# Stepwise replacements in an antibody against a nucleotidyl transferase domain

The target is a polymerase nucleotidyl transferase domain-containing protein from Alphaproteobacteria.

Target sequence: MTSRLAPVLDELRRAAPDLQRRGIVHAGVFGSVARGDERPDSDIDIVIEYDVERIGDILDLVTVADAIGGMVRRRLPGSRVDVADACMLRPPVRAAVQRDAVYAF

Starting antibody Fv, numbered sequentially along each chain: VH: QVQLQQSGPELVKPGVSVKISCKASGYSYRFESMYWVKQRPGQGLEWIGWIITYKGKTKYNEKFKGKATLTADTSSSTASMQLSSLTSEDSAVYFCARLDSLGIFYWGQGTSVTVSS VL: DIVLTQSPASLAVSLGQRATISCRASESVTKDDSIFMNWYQQKPGQPPKLLIYRVSNLASGIPARFSGSGSRTDFTLTINPVEADDVATYYCQQLTSSSVTFGSGTKLEIK

A model of the two together, with the target as the first chain:
Amino acid sequence: MTSRLAPVLDELRRAAPDLQRRGIVHAGVFGSVARGDERPDSDIDIVIEYDVERIGDILDLVTVADAIGGMVRRRLPGSRVDVADACMLRPPVRAAVQRDAVYAF
Amino acid sequence: QVQLQQSGPELVKPGVSVKISCKASGYSYRFESMYWVKQRPGQGLEWIGWIITYKGKTKYNEKFKGKATLTADTSSSTASMQLSSLTSEDSAVYFCARLDSLGIFYWGQGTSVTVSS
Amino acid sequence: DIVLTQSPASLAVSLGQRATISCRASESVTKDDSIFMNWYQQKPGQPPKLLIYRVSNLASGIPARFSGSGSRTDFTLTINPVEADDVATYYCQQLTSSSVTFGSGTKLEIK
């Protein structure tokens, strides 16, 4: 049972107006949680896309990633959350995101 | 994994300019900040400026405005710093450092610049 | 400009003991409820090596005997226990959108 996908998507959707104001265009879940084959100790893998024109500097992205991790951990205590920049994905990971990602927005 | 390779040491005369390069491997230059730092012998670390490599947007420490010029070439994954009108006070090791979206710096090995008459 | 004042300027500690290095910021170093205070170790001829990022996070490959703490304007690096390999200069560093500053450094020696 892959119950962690829906709670994470709910949190991202609830936060979408704030994340979009901070320059995030798309946010989704990928990896094992998105596929439905996660183990209890699997990371929750989140991918973000942002509008470079709305980002002031790299620190803006760091604080957004912290906020996403924090909101997910408040909903799912003890979770390990990994927030990935869609522009910095290695080819195997990029293919996995393209294949498996489930976007909240 | 990010690796930063800086150009080799420079021995130059006062009044000329020098260009230091910093080549990155293992990541994309879409939206990243490359920082430049000066360290004179036996002294601490001093920030020169940063560049958002994708956009070419820069920010300089006031002390280095007019001294340093930061550029980036995304096709070659290379950031560069030009130091102009060199004096003995410019003799130092210069580091490039990439700040990633997790807030972690990756440092180059340093480039020694020696200005002597 | 945020000034970082490190103390002490130099420190001699016996092997196996605790070393404590202080960094005080002239004003709060907070961005969007995050604090970007980092600690570095530097040995002669080498680039700075990241030990601690964002106040208290241990960098990859750094032994757990290094730790960081602090808030607002007062930050601390702790090395416990001190080992021979820890002889180096240590720097704190803050980040904001408008500036990057480093502390003046603390030289650690074994007595």

All structures and effects on binding here are a prediction model's presumably reasonable guesses, not measurements.

## Step 1: heavy-chain Ser28→Thr; light-chain Leu95→Gly

Predicted affinity rises over the starting design, making this the running best. In CDR-L3, Leu95 rests against target Leu59, which glycine only grazes. Light-chain Lys31 gains a salt bridge to target Asp57, perhaps because the smaller residue lets the loops settle differently. Heavy-chain position 28 stays marginal, near target Met88.

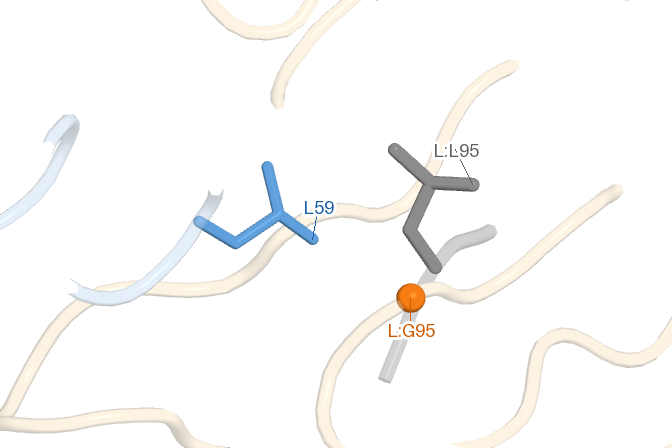
Light-chain Leu95→Gly beside target Leu59, with the old side chain gray, the new one orange and the target blue. Each close-up shows one of several predicted models, with close polar atoms joined by dashes; the discussion ignores those that don't recur across predictions.

## Step 2: heavy-chain Glu32→Phe, Lys55→Met; light-chain Phe36→Glu, Arg54→Ile

This variant is expected to be a much weaker binder and is dropped. It has no reliable pose, so only the old contacts offer clues. Light-chain Phe36 covers target Leu59, Val62 and Thr63, a largely nonpolar patch ill suited to glutamate. Isoleucine cannot reproduce light-chain Arg54's salt bridge to target Asp66. The heavy-chain replacements may also contribute.

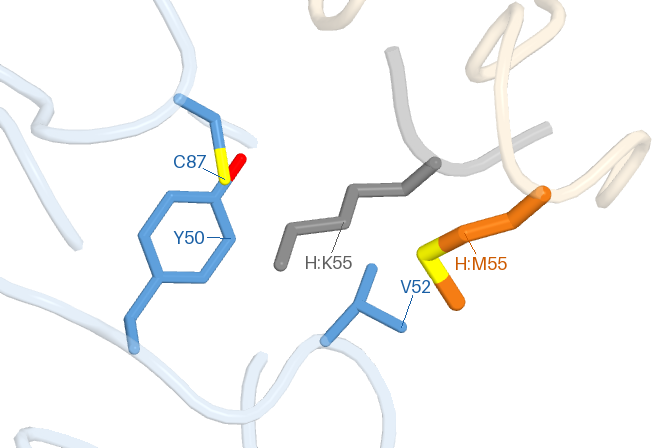
Heavy-chain Lys55→Met near target Tyr50, Val52 and Cys87, with the variant laid onto the earlier pose.

## Step 3: heavy-chain Ser101→Gly, Leu102→Ile; light-chain Gly95→Ser

The trio outperforms the running best in silico and is kept. Before and after, the two CDR-H3 positions only brush target Val62, and the CDR-L3 position only brushes target Leu59. These contacts do not explain the gain.

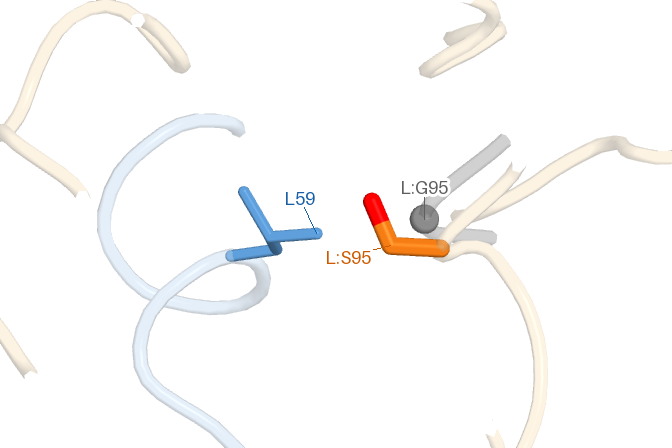
Light-chain Gly95→Ser beside target Leu59.

## Step 4: heavy-chain Glu32→His, Lys55→Leu, Leu99→Phe; light-chain Lys31→Arg

Predicted affinity rises, and all four replacements carry forward. In CDR-H3, Phe99 keeps leucine's contacts with target Ile58 and Leu59 and also reaches Val62, plausibly covering more of this hydrophobic helix. Heavy-chain His32 still meets target Met88, and heavy-chain Leu55 keeps target Val52 but not Tyr50. Light-chain Arg31 preserves the salt bridges to target Asp57 and Asp60.

Elsewhere, heavy-chain Tyr54 gains a hydrogen bond to target Asp85 as heavy-chain Tyr29 loses its backbone bond there. No single replacement can take the credit.

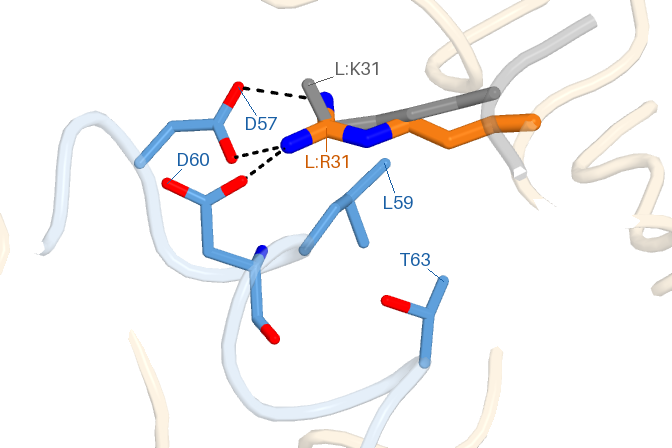
Light-chain Lys31→Arg with target Asp57, Leu59, Asp60 and Thr63.

## Step 5: heavy-chain Tyr27→Trp, Lys57→Gln, Gly101→Thr; light-chain Ser34→Ala

This set underperforms badly in silico and is discarded. In CDR-H2, Lys57 hydrogen-bonds to the backbone of target Val52 and Ile55, whereas the shorter, neutral glutamine finds no lasting contact. Heavy-chain position 27 trades target Arg90 for Met88, and heavy-chain Phe31 and Phe99 both lose target Val62. These losses probably matter more than the other two replacements, which stay peripheral.

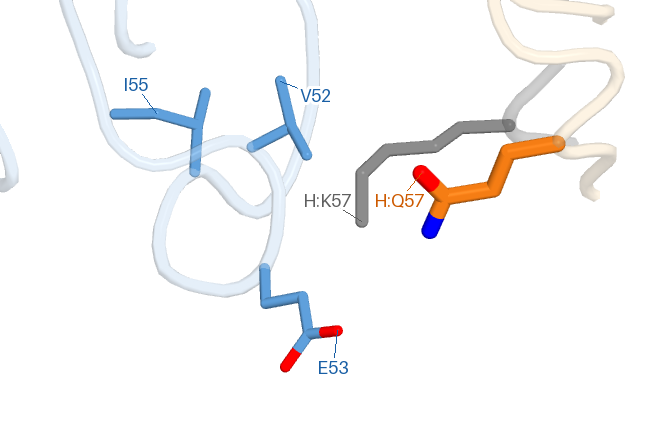
Heavy-chain Lys57→Gln near target Val52, Glu53 and Ile55.

## Step 6: heavy-chain Arg30→Thr, His32→Asp, Gly101→Ser; light-chain Ser95→Gly

Predicted affinity falls, so the running best stands. In CDR-H1, His32 lies against target Met88, but aspartate hardly reaches it, and a short, charged side chain is a poor partner for methionine. Heavy-chain Phe99 also loses target Val62. The other three positions make only glancing contacts either way, leaving Asp32 a plausible but unproven cause.

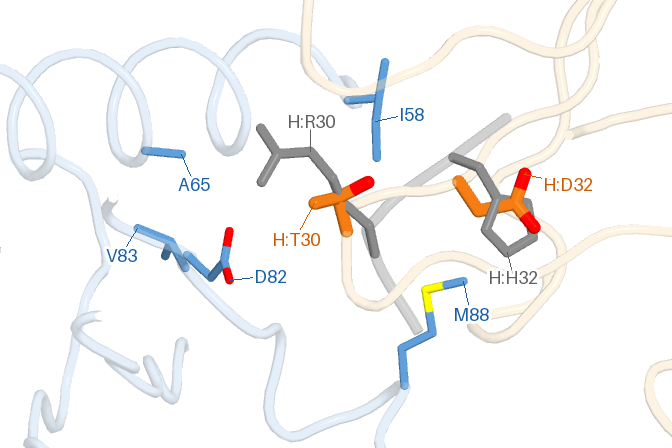
Heavy-chain Arg30→Thr and His32→Asp with target Ile58, Ala65, Asp82, Val83 and Met88.

## Step 7: light-chain Arg31→Tyr, Asp32→Asn, Ser95→Asn

Predicted affinity is about unchanged, and the variant is not adopted. In CDR-L1, Tyr31 gives up the salt bridges to target Asp57 and Asp60, but hydrogen-bonds to Asp60 and keeps touching Leu59. Its neighbor Asn32 loses the salt bridge to target Arg22 while preserving the hydrogen bond to Thr63. Neutral polar groups apparently can substitute for these charges. Position 95 remains marginal.

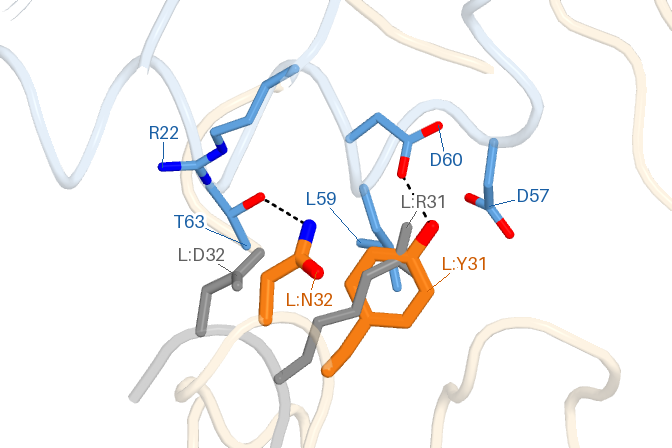
Light-chain Arg31→Tyr and Asp32→Asn with target Arg22, Asp57, Leu59, Asp60 and Thr63.

## Step 8: heavy-chain Ile52→Gly, Tyr54→Asp; light-chain Ser34→Asn

A far weaker binder is expected, and the set is rejected. The model cannot place it with confidence. In CDR-H2, glycine removes the side chain that lies against target Asp57 and Ile58. Tyr54 hydrogen-bonds to target Asp85 and covers Cys87 and Met88, so aspartate there would sacrifice the ring and could bring like charges together.

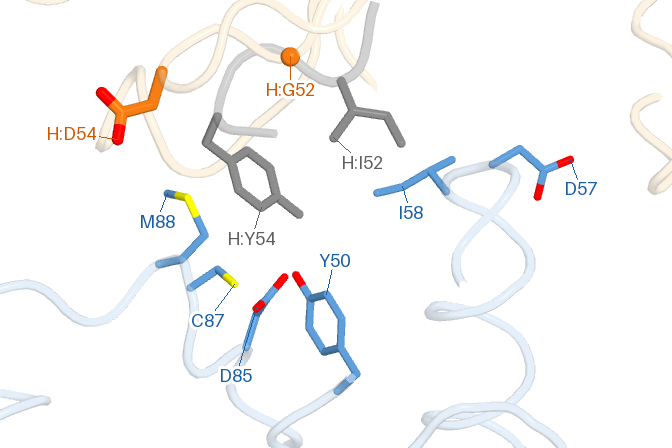
Heavy-chain Tyr54→Asp and Ile52→Gly, laid onto the earlier pose, near target Asp57, Ile58, Asp85, Cys87 and Met88.

## Step 9: heavy-chain Tyr27→Lys, Tyr29→Ile; light-chain Arg31→Gly, Asp32→Tyr

Predicted affinity falls sharply, and nothing is kept. No dependable pose emerges. Unlike the tyrosine of step 7, light-chain Gly31 has no side chain to offer target Leu59 or Asp60. Heavy-chain Tyr27 leans on target Arg90, which might repel lysine. Either change could hurt, as could the other two.

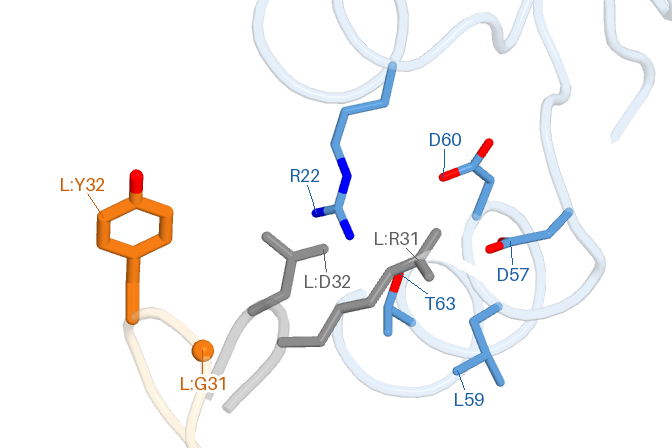
Light-chain Asp32→Tyr and Arg31→Gly, laid onto the earlier pose, near target Arg22, Asp57, Leu59, Asp60 and Thr63.

## Step 10: heavy-chain Tyr29→His, Lys57→Phe; light-chain Asp32→Ala, Ser34→Tyr

The variant greatly underperforms in silico and is set aside. Its placement is uncertain, but phenylalanine cannot donate heavy-chain Lys57's hydrogen bonds to the target backbone, echoing step 5. Alanine likewise cannot supply light-chain Asp32's polar links to target Arg22 and Thr63.

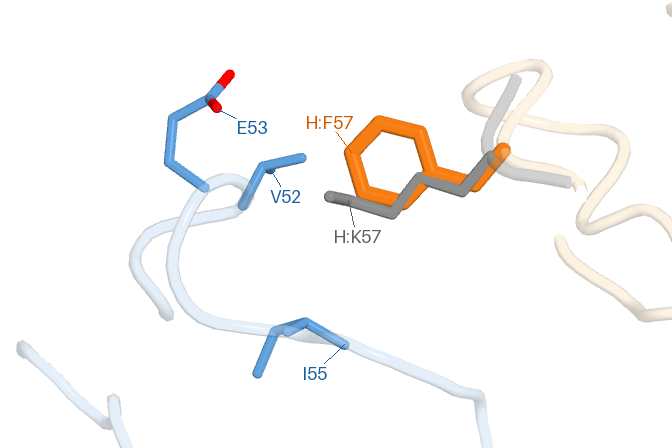
Heavy-chain Lys57→Phe, laid onto the earlier pose, near target Val52, Glu53 and Ile55.

## Step 11: heavy-chain His32→Tyr, Ser33→Ala, Gly103→Ala; light-chain Thr96→Ser

This design ties with the running best in silico, which stays in place. In CDR-H1, Tyr32 meets target Met88 as histidine does, and Ala33 meets target Ile58 as serine does. Either ring seems acceptable at 32, and the hydroxyl at 33 looks dispensable. The other two positions contribute little direct contact.

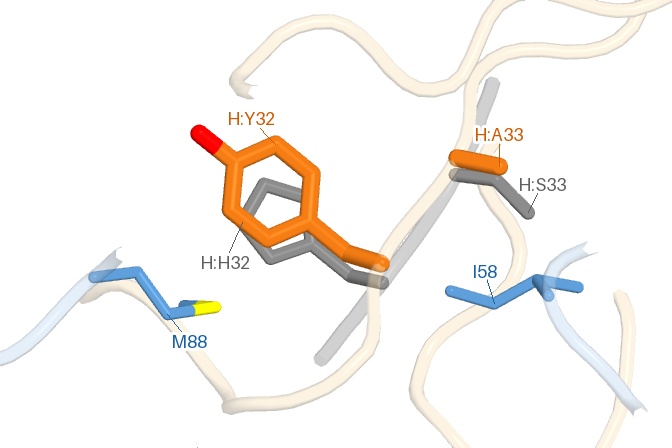
Heavy-chain His32→Tyr and Ser33→Ala with target Ile58 and Met88.

## Step 12: heavy-chain Phe31→Asn, Trp50→Val; light-chain Ser34→Gly, Thr96→Ile

Predicted affinity drops steeply, and the set is abandoned. The complex has no trustworthy pose. In CDR-H1, Phe31 nestles among target Ile58, Leu61, Val62, Ala65 and Asp85, a mostly hydrophobic site that small, polar asparagine would fill poorly. That is the likeliest cause, though heavy-chain Trp50's contact with target Asp57 is also at stake.

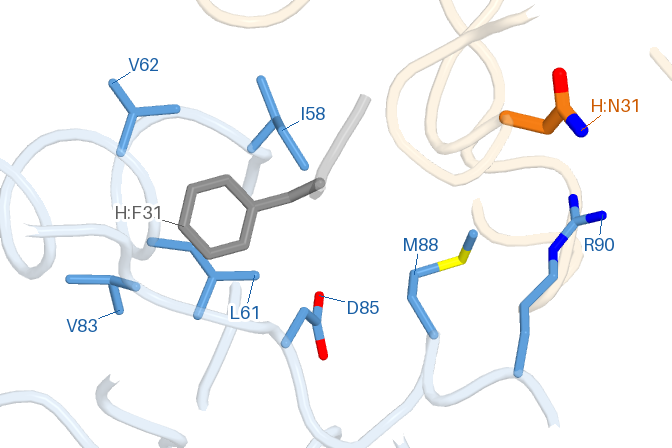
Heavy-chain Phe31→Asn, laid onto the earlier pose, near target Ile58, Leu61, Val62, Val83, Asp85, Met88 and Arg90.

## Step 13: light-chain Thr30→Ile, Ser34→Ile

Binding is expected to stay about the same, so neither CDR-L1 replacement is kept. Ser34 only skims target Asp66, while isoleucine settles against target Thr63 and Asp66. Position 30 stays off the target. Losses elsewhere, including light-chain Ser98's hydrogen bond to target Asp57, may offset the added contact.

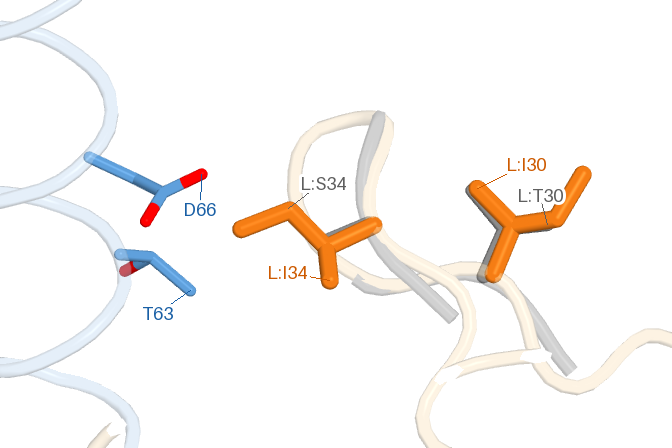
Light-chain Ser34→Ile and Thr30→Ile with target Thr63 and Asp66.

## Step 14: heavy-chain Arg30→Thr, Ile102→Lys; light-chain Ser34→Ile, Thr96→Ser

This combination is expected to be a stronger binder and becomes the running best. Light-chain Ile34 again meets target Thr63 and Asp66. Heavy-chain Phe31 gains target Ile48 and Val83 while losing Val62, and the other replaced residues touch the target lightly or not at all. Only heavy-chain Lys102 is new; the rest appear in earlier steps that bring no gain. The contacts do not reveal whether lysine or the combination is responsible.

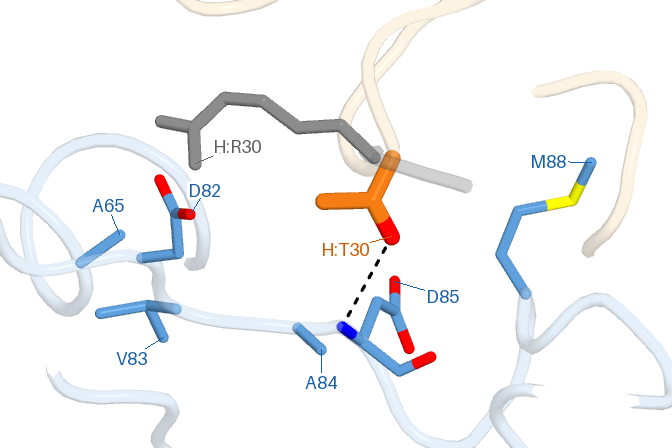
Heavy-chain Arg30→Thr near target Ala65, Asp82, Val83, Ala84, Asp85 and Met88.

## Step 15: heavy-chain Trp50→Gln, Gly103→Ala

The pair outperforms the running best in silico and takes its place. In CDR-H2, glutamine keeps tryptophan's contact with target Asp57, and heavy-chain Lys59 gains a salt bridge to that aspartate. The slimmer, polar side chain may make room for the pairing. Heavy-chain Tyr29 also reaches target Arg90. Ala103 has no persistent target contact, though an indirect effect remains possible.

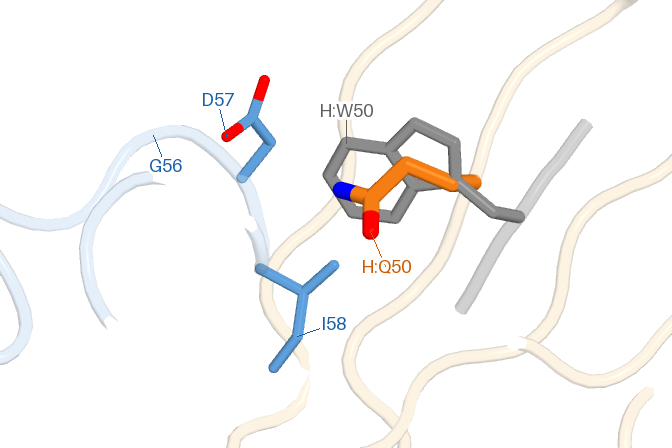
Heavy-chain Trp50→Gln beside target Gly56, Asp57 and Ile58.

## Step 16: heavy-chain Thr30→Leu, Phe31→Val, Tyr54→Phe

Predicted affinity falls a long way, and the running best holds. Valine loses the whole site that Phe31 occupies, merely grazing target Met88. As in step 12, a large ring appears important here. Lacking a hydroxyl, Phe54 loses the hydrogen bond to target Asp85, and it also slips off Met88. Heavy-chain His32, Gln50 and Ile52 lose contacts too, suggesting broad loosening.

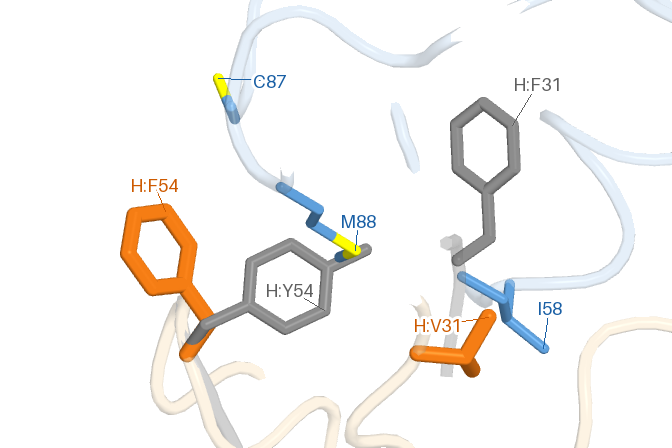
Heavy-chain Phe31→Val and Tyr54→Phe near target Ile58, Cys87 and Met88, with the old binder laid onto the new pose.

## Step 17: heavy-chain Tyr29→Gly, Gln50→Ile, Leu55→Gly; light-chain Arg31→Lys

In silico, this variant underperforms by a wide margin and is not retained. No convincing pose is found. The glycines remove heavy-chain Tyr29, which meets target Arg90, and heavy-chain Leu55, which covers target Tyr50, Val52 and Cys87. They may also make their loops floppier. Light-chain Lys31 is a less likely cause, since it forms the same salt bridges as arginine in earlier designs.

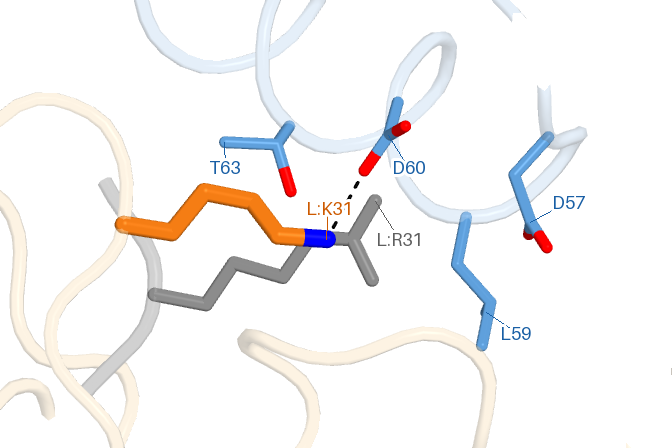
Light-chain Arg31→Lys with target Asp57, Leu59, Asp60 and Thr63.

## Step 18: heavy-chain Ser33→Asn; light-chain Asp32→Asn, Ile34→Met, Arg54→Ile

The result is expected to be a much weaker binder and is dropped. Heavy-chain Asn33 still touches target Ile58, and light-chain Met34 even adds target Val62. However, light-chain Asn32 loses the salt bridge to target Arg22, and Ile54 in CDR-L2 loses the one to target Asp66. Because Asn32 is tolerated in step 7, suspicion falls on Arg54→Ile, which also features in step 2 but is never tested alone.

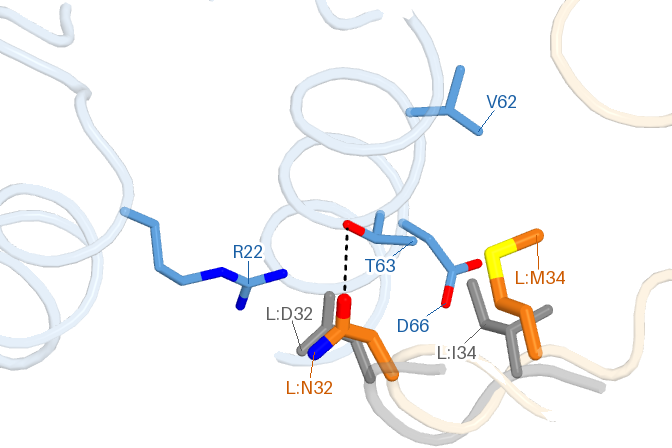
Light-chain Asp32→Asn and Ile34→Met with target Arg22, Val62, Thr63 and Asp66.

## The final design

The best overall is the design from step 15, built on steps 1, 3, 4 and 14. Its interface is confidently modelled, and its predicted affinity is far above the starting design's.

Final sequence: VH: QVQLQQSGPELVKPGVSVKISCKASGYTYTFHSMYWVKQRPGQGLEWIGQIITYLGKTKYNEKFKGKATLTADTSSSTASMQLSSLTSEDSAVYFCARFDGKAIFYWGQGTSVTVSS VL: DIVLTQSPASLAVSLGQRATISCRASESVTRDDIIFMNWYQQKPGQPPKLLIYRVSNLASGIPARFSGSGSRTDFTLTINPVEADDVATYYCQQSSSSSVTFGSGTKLEIK

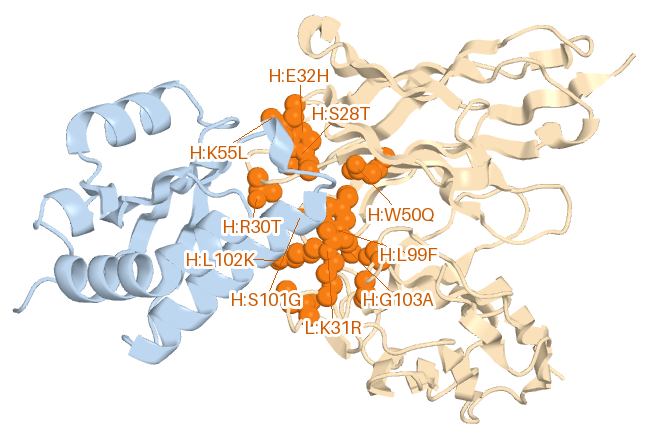
The final complex, with the target pale blue, the binder pale orange and side chains that differ from the start as orange spheres.

## What this target wants from a binder

The predictions favor aromatic rings against the target helix spanning Ile58 to Asp66: heavy-chain Phe31 and Phe99, and light-chain Phe36. Around this core, they favor a ring at heavy-chain 32 for target Met88, and nonpolar side chains at heavy-chain 52 and 55 for target Ile58 and Val52.

The preferred polar partners are heavy-chain Tyr54 for target Asp85, heavy-chain Lys57 for the backbone of target Val52 and Ile55, heavy-chain Gln50 and Lys59 for target Asp57, and light-chain Arg54 for target Asp66. Light-chain 31 and 32 seem to accept either charged or neutral hydrogen-bonding residues facing target Asp60 and Thr63.

The predictions disfavor shrinking heavy-chain Phe31, replacing contact residues with glycine in CDR-H1, CDR-H2 or CDR-L1, placing acids against nonpolar patches or target Asp85, and giving up heavy-chain Lys57 or light-chain Arg54. Since every step combines replacements, each of these preferences remains an inference.